# Designing a nanobody against an RNA ligase

The surface this nanobody covers on its target, an RNA ligase, is formed mostly by helices, with aromatic side chains set among charged and polar ones. All structures and outcomes here are computed, with the effect of each change inferred from a modelled interface rather than measured.

Target sequence: MVERVGRCDPVGDRKRIEAMKIKDASAEQSKKTGGMVALYPRRQDLENLVIDDPKAEPIDDLHMTVIFLGEDVTGQDPTELISQLDYMAQNYQPIEAKVFAHAAFNPTGDEPCAVYLVGDNIDIVDFYQDMKKFVEDRYPGSKEQHPVYTPHITAGYGIPISKLQFTGEITLERIGLRWQGEEHDWDL

Starting nanobody: QVQLQESGGGLVQPGGSLRLSCAASGRISSSSVMSWFRQAPGKEREFVAVAPGRNRKAFYADSVQGRFTVSRDDAKNTVYLQMNSLKPEDTAVYYCAIRPHLDLYSEDYYWGQGTQVTVSS

The two are predicted to dock like this:
């Protein structure tokens, strides 16, 4: 059965909810022709976030997207991006953050998603802004992402937010580049 | 675009202290590179101190090592230069400079207007 990929977007941004459909599926597209930059919680935090449900994201797919690089990065050269991410890893420490709430993105859409809202550390915003500034003139597909950044971790598509239980501290300790199925990772 | 305003300069006697401030008009990343430079009359602008962003490892010119301390308050978008044991040769216009985002391939700084420090009897 071909599952339709839903969008995750803050409630109340109707245009962005519909436009974000592709961006919330960025990890799946990055396994094919697309690209994304993400931050990953340490393993023990992922174990608190994973949901035992067939529709939930597998533990290895749980991530916090920072930058979507577009659906198709064919012909683009990731060399400068890889070097920049290595530089970022040398300049950032692990980000002590908090899952402070749960939300339903696209609640009126075809495939709503349940998300953990992440915050409580300005370093998330700084990491996003550093990456956004770097990619916006170098990787044109990055202009397809939602203009308002709402840090979140998608727990699953088509599951109710009542299945999400965890709130509390998490540590974002790893940068990942997913680029046409290639994986590049850096410890913070 | 970030705009910078230095303050805290003035006239001080040798051995005295001053604290310079640099207020940024836009948000700066906690990982941004912040530097202080100075320019004495008839001389080229020279490096004084750097407080690299997240690492926060300060580095100082030999001529000010042990006398000057750089710090930053990211909540106020402000960086500071504490200058102790001032000498006449520290007389200069002091500039702050910020690279507000981490970018391995850019060396561009945004510069403030400068603040005058005069060390004299």
């Amino acid at each position: 059965m071909v599952e339709r990929v839903g969008r995750c977007d803050p409630v109340g941004d109707r245009k962005r909810i519909e436009a974000m459909k592709i961006k919330d599926a960025s990890a799946e597209q990055s396994k094919k022709t697309g690209g994304m930059v993400a931050l990953y919680p340490r393993r023990q935090d992922l174990e608190n976030l994973v949901i035992d449900d067939p529709k939930a994201e597998p533990i290895d797919d749980l991530h916090m997207t920072v930058i979507f690089l577009g659906e198709d990065v064919t012909g683009q050269d990731p060399t400068e991006l890889i070097s920049q991410l290595d530089y970022m890893a040398q300049n950032y420490q692990p980000i002590e953050a908090k899952v402070f709430a749960h939300a339903a993105f696209n609640p009126t859409g075809d495939e709503p998603c349940a998300v953990y809202l992440v915050g409580d550390n300005i370093d998330i915003v700084d990491f996003y802004q550093d990456m956004k500034k770097f990619v916006e003139d170098r990787y044109p597909g990055s202009k397809e992402q939602h203009p308002v950044y709402t840090p979140h971790i998608t727990a699953g598509y088509g599951i109710p937010i009542s299945k999400l239980q965890f709130t509390g501290e998490i540590t974002l300790e790893r940068i990942g580049l997913r680029w046409q199925g290639e994986e590049h990772d850096w410890d913070l | 675009q970030v705009q910078l305003q230095e303050s805290g300069g003035g006239l001080v006697q040798p051995g005295g202290s001053l604290r310079l401030s640099c207020a940024a008009s836009g948000r700066i990343s906690s990982s941004s590179v912040m530097s202080w430079f100075r320019q004495a009359p008839g001389k080229e602008r020279e490096f004084v101190a750097v407080a690299p962003g997240r690492n926060r490892k300060a580095f100082y010119a030999d001529s000010v090592q042990g006398r000057f301390t750089v710090s930053r308050d990211d909540a106020k978008n402000t960086v500071y230069l504490q200058m102790n044991s001032l000498k006449p040769e520290d007389t200069a216009v002091y500039y702050c400079a910020i690279r507000p985002h981490l970018d391995l391939y850019s060396e561009d700084y945004y510069w403030g207007q400068g603040t005058q420090v005069t060390v004299s009897s």

Numbering runs sequentially along each chain, not by an antibody scheme. At the start, binder CDR1 meets target D126 and D130, CDR2 reaches target D123, and CDR3 lies across target Y87 and F134. Every substitution is in the binder, and each candidate is made from, and compared with, the best design so far.

## S32->D/H101->N

What happens with an acid in CDR1 and a small amide in CDR3?

Prediction: The candidate ranks worse. Binder S32 has no steady contact, while H101 rests on target Q129 and K133 and hydrogen-bonds to D130. The new complex cannot be placed reliably, so lost packing and added charge near acidic target residues are only possible causes.

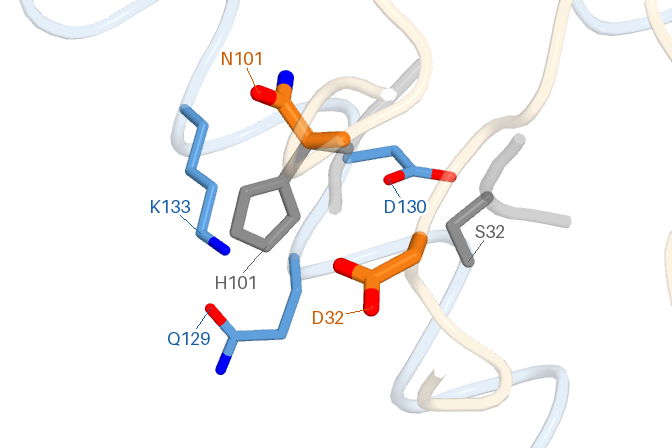
H101->N and S32->D near target Q129, D130 and K133, with old side chains gray, new ones orange and target residues blue. Throughout, dashed lines are the polar contacts of just the one model drawn; the text follows the consensus of the predictions, so the two can differ.

## H101->F/Y105->F

How do two phenylalanines fare in CDR3?

Prediction: The ranking is about the same, and neither is kept. Binder F101 still touches target Q129 and K133 but cannot hydrogen-bond to D130. Binder F105 retains the tyrosine's packing on target E80 and F134 and adds S83. The changes may be minor, or may cancel.

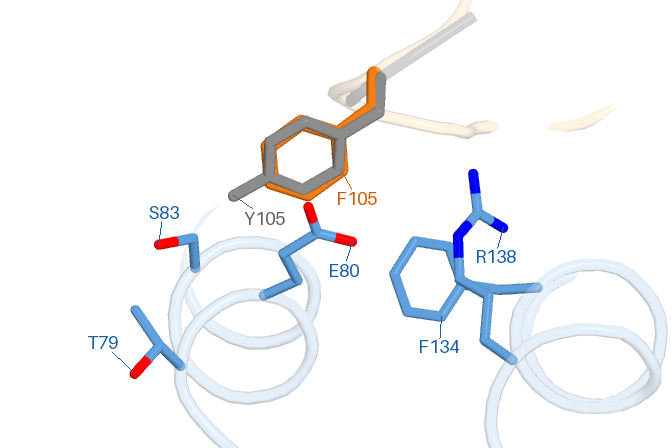
Y105->F beside target E80, S83 and F134.

## L102->F/Y105->R

What follows when CDR3 trades a leucine for a ring and a ring for a positive charge?

Prediction: The effect is strongly negative. Binder L102 nestles against target Y87, M88, N91, Y92 and D130, with backbone hydrogen bonds to Q84 and D130. Phenylalanine may crowd this site, and arginine at 105 may suit target F134 poorly, but no dependable pose emerges.

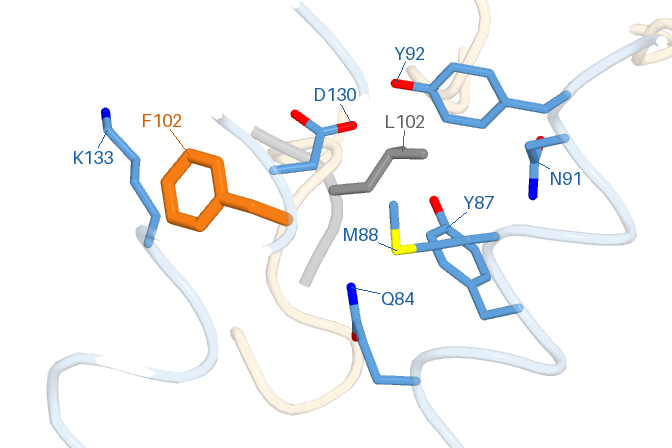
L102->F among target Y87, M88, N91 and Y92.

## S29->G/L102->P

What do glycine in CDR1 and proline in CDR3 do?

Prediction: The pair is computed to be highly unfavorable, leaving the pose uncertain. Glycine lacks the hydroxyl of binder S29, which hydrogen-bonds to target D130. Proline has no backbone NH and restricts the loop, which could disrupt the hydrogen bonding at binder position 102.

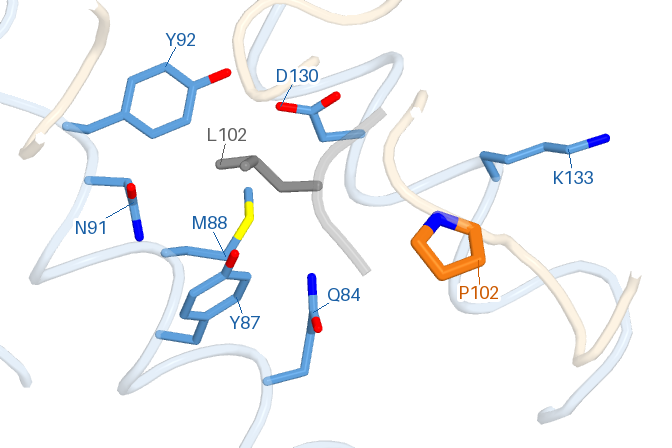
L102->P, laid onto the earlier pose, near target Q84, Y87 and D130.

## I28->F/S29->D/L102->M

How does methionine at 102 fare alongside a ring and an acid in CDR1?

Prediction: This candidate ranks worse and has no reliable placement. Binder I28 only grazes target D126, but S29 touches both D126 and D130, which might repel an aspartate. Methionine's own effect cannot be separated out.

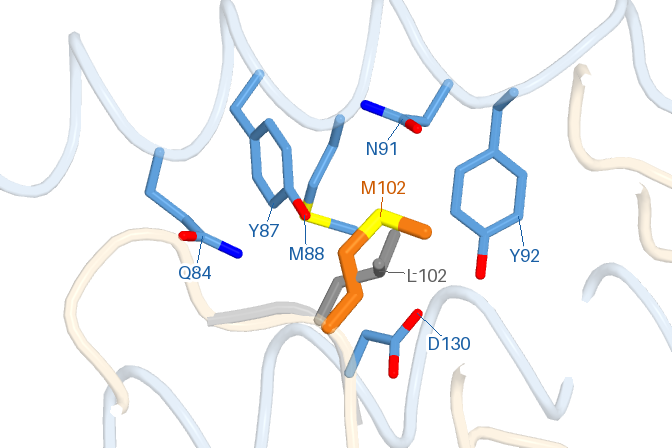
L102->M among target Y87, M88 and Y92.

## K57->R/Y105->F

What comes of exchanging one basic residue for another in CDR2 and removing a hydroxyl in CDR3?

Prediction: The effect is positive, and this becomes the best design so far. Binder F105 again adds target S83 to its contacts with E80 and F134. Neither lysine nor arginine at 57 makes a steady contact. Since F105 also appeared in a neutral candidate, the contacts do not settle which substitution helps.

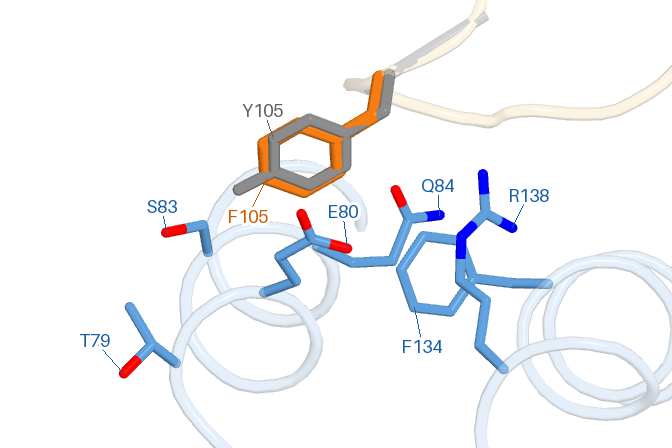
Y105->F near target E80, S83 and F134.

## R54->H/L102->T

What if both a CDR2 arginine and the CDR3 leucine become shorter?

Prediction: The result is unfavorable. Binder H54 loses the salt bridge to target D123. Binder T102 hydrogen-bonds to target Q84 and D130 but gives up the packing on Y87, M88, N91 and Y92. New contacts from binder N55 to target D123 and binder R56 to target Y92 apparently do not compensate.

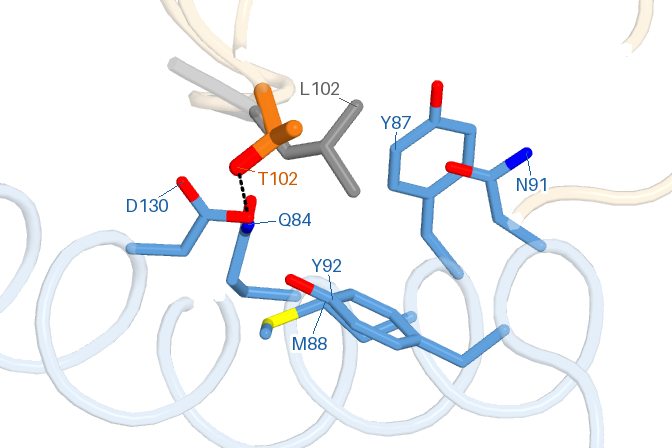
L102->T near target Q84, Y87, Y92 and D130.

## R99->L/D103->G

What is the effect of removing two opposite charges from CDR3?

Prediction: The candidate ranks far worse, with no trustworthy pose. Binder R99 hydrogen-bonds to target Y87, while D103 touches target F134 and forms a salt bridge with R138. Neither replacement can supply those polar interactions, and glycine may also loosen the loop.

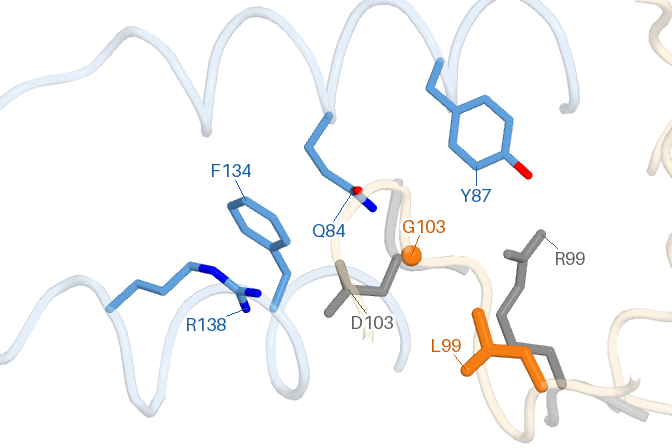
D103->G and R99->L near target Y87, F134 and R138.

## R27->K/R54->T/P100->F

How does the design respond to replacing two arginines and a proline?

Prediction: The effect is markedly negative, and the placement is uncertain. Binder R27 and R54 pair with target D126 and D123, respectively; lysine retains the charge, but threonine does not. Binder P100 makes no steady contact, though it may shape CDR3.

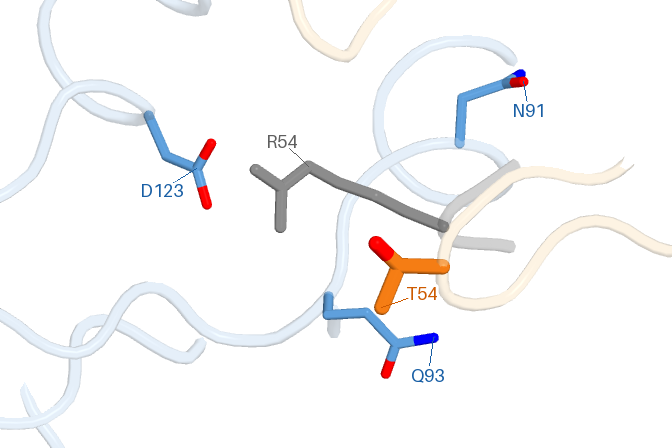
R54->T, laid onto the earlier pose, near target N91, Q93 and D123.

## L102->I/D103->N

What about a leucine isomer and an amide in place of an acid?

Prediction: These are computed to be unfavorable. Binder I102 keeps both backbone hydrogen bonds but no longer packs against target M88 or D130. Binder N103 still touches target F134 but, being neutral, loses the salt bridge to R138.

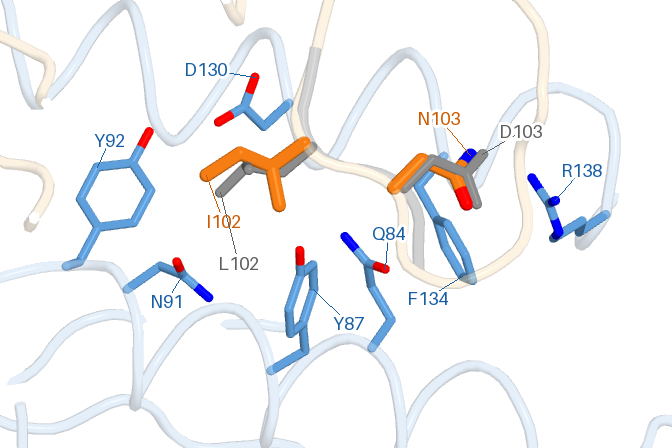
L102->I and D103->N near target Y87, Y92, F134 and R138.

## D103->N/L104->I

And if that amide accompanies isoleucine at 104?

Prediction: The candidate ranks worse. Binder I104 preserves the leucine's contacts with target S83 and Y87 and its backbone hydrogen bond to Q84, even adding packing there. The salt bridge to target R138 disappears again, making it the likelier cause.

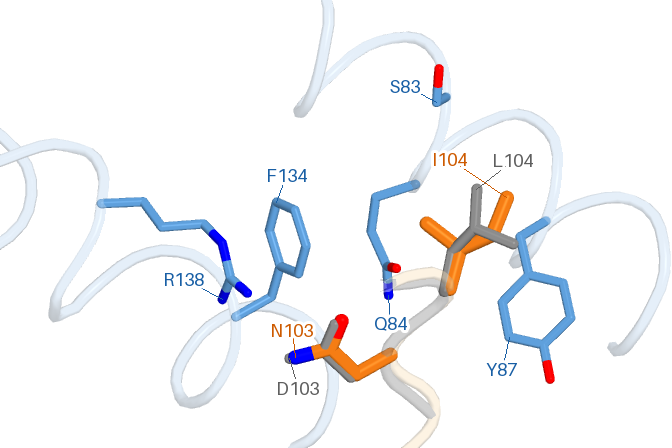
L104->I and D103->N near target S83, Y87 and R138.

## S31->N/H101->Y

What do a CDR1 amide and a larger CDR3 ring bring?

Prediction: The pair ranks better and is carried forward. Binder S31 now only brushes the target, whereas the longer N31 hydrogen-bonds to target D130 and the backbone of D126. Binder Y101 stays against target K133 but loses histidine's bond to D130, a role N31 may take over. Binder R56 and F59 also gain packing on target Y92 and N91, respectively.

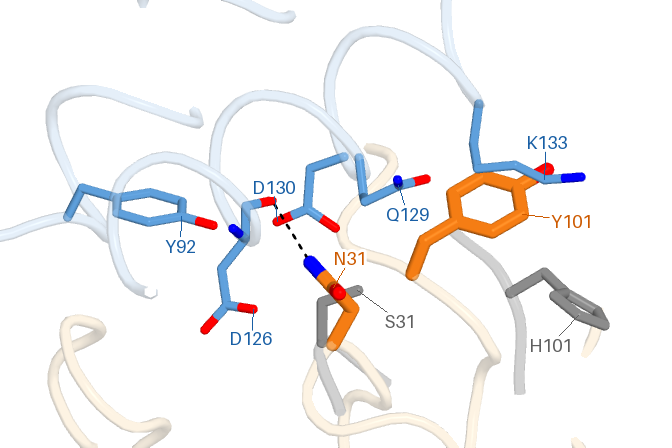
S31->N and H101->Y near target D126, D130 and K133, with the old binder laid onto the new pose.

## N55->D/Y101->Q

What happens with an acid in CDR2 and glutamine at 101?

Prediction: The outcome is strongly unfavorable, with no reliable complex. Binder N55 hydrogen-bonds to the backbone of target Q93 and P94 and touches D123. Aspartate would lose the amide donor and bring like charges together, while glutamine removes the ring against target K133. Either could contribute.

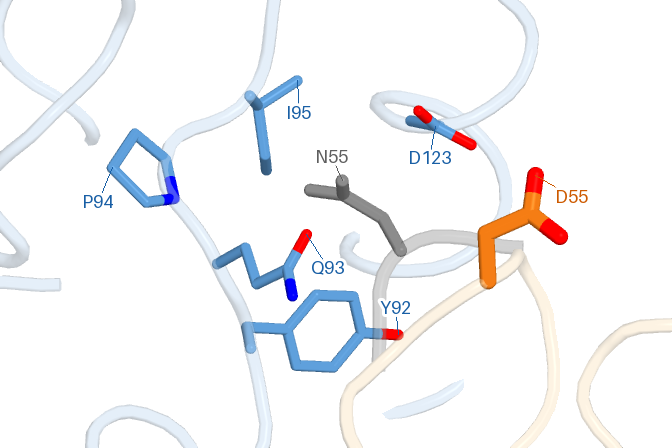
N55->D, laid onto the earlier pose, near target Q93, P94 and D123.

## S32->D/P100->R/F105->Y

How does restoring tyrosine at 105 combine with two new charges?

Prediction: The candidate ranks far worse, and its pose is unresolved. Tyrosine has already fitted against target E80 and F134, so suspicion falls on binder positions 32 and 100. Neither has a steady contact, so any harm may come through loop shape or charge.

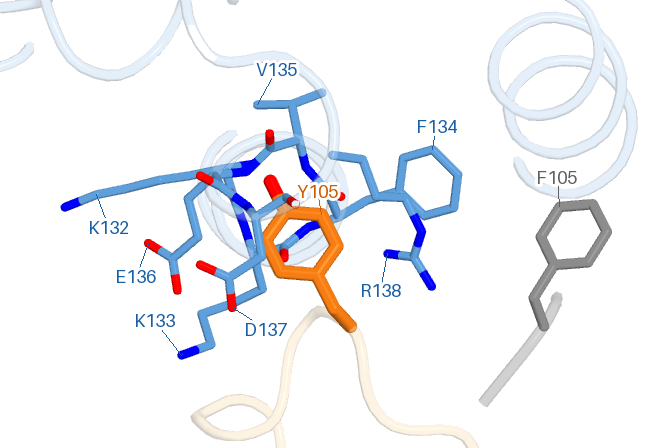
F105->Y, laid onto the earlier pose, near target K133, F134 and R138.

## F105->Y/D108->Y/Y109->D

What if that tyrosine returns while two later CDR3 residues swap places?

Prediction: The effect is positive, and all three substitutions are kept. Binder Y105 touches target E80 and F134 but loses S83. Positions 108 and 109 have no steady target contact before or after, so the contacts leave the gain unexplained.

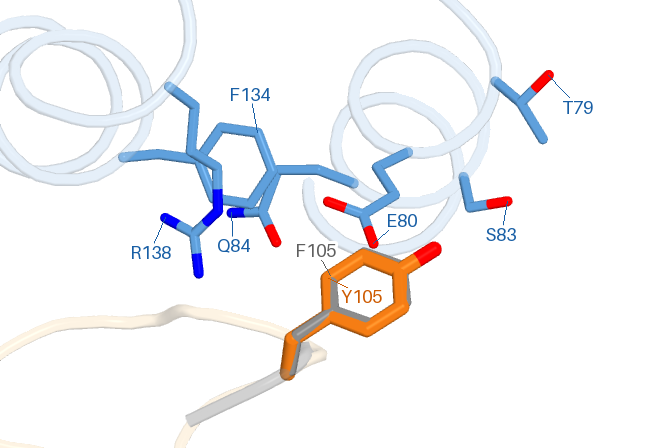
F105->Y beside target E80, S83 and F134.

## What this target wants

The overall best design carries S31->N/K57->R/H101->Y/D108->Y/Y109->D. It ranks far better than the start, with moderate confidence in its predicted interface.

Final nanobody: QVQLQESGGGLVQPGGSLRLSCAASGRISSNSVMSWFRQAPGKEREFVAVAPGRNRRAFYADSVQGRFTVSRDDAKNTVYLQMNSLKPEDTAVYYCAIRPYLDLYSEYDYWGQGTQVTVSS

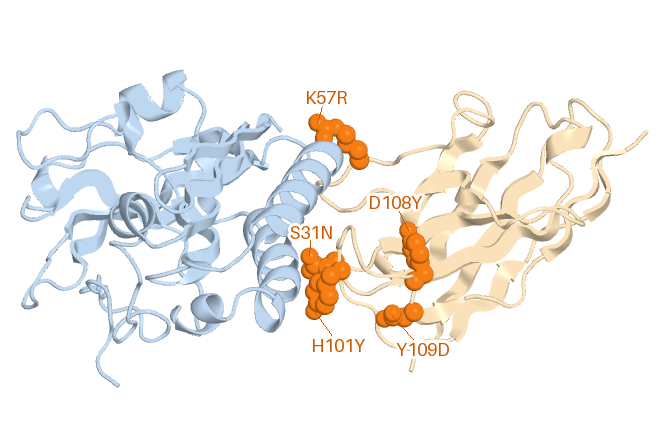
The final complex, with the target pale blue, the binder pale orange and side chains that differ from the start as orange spheres.

The predictions favor a CDR3 with leucine at 102 against target Y87, M88 and Y92, aspartate at 103 paired with target R138, and aromatic rings at 101 and 105 against target K133 and F134. Binder R99 and L104 complete the contact around target Y87.

The target's acidic patch of D123, D126 and D130 appears to suit donors and positive charges, supplied by binder S30, N31, R54 and R56. In the final model, binder N55 and R57 also hydrogen-bond to the target backbone between Q90 and P94.

The predictions argue against replacing binder L102 or P100, removing the charge at 54 or 103, or adding acids at 29, 32 or 55. Each of these was tried only alongside other substitutions, so their individual costs remain inferences.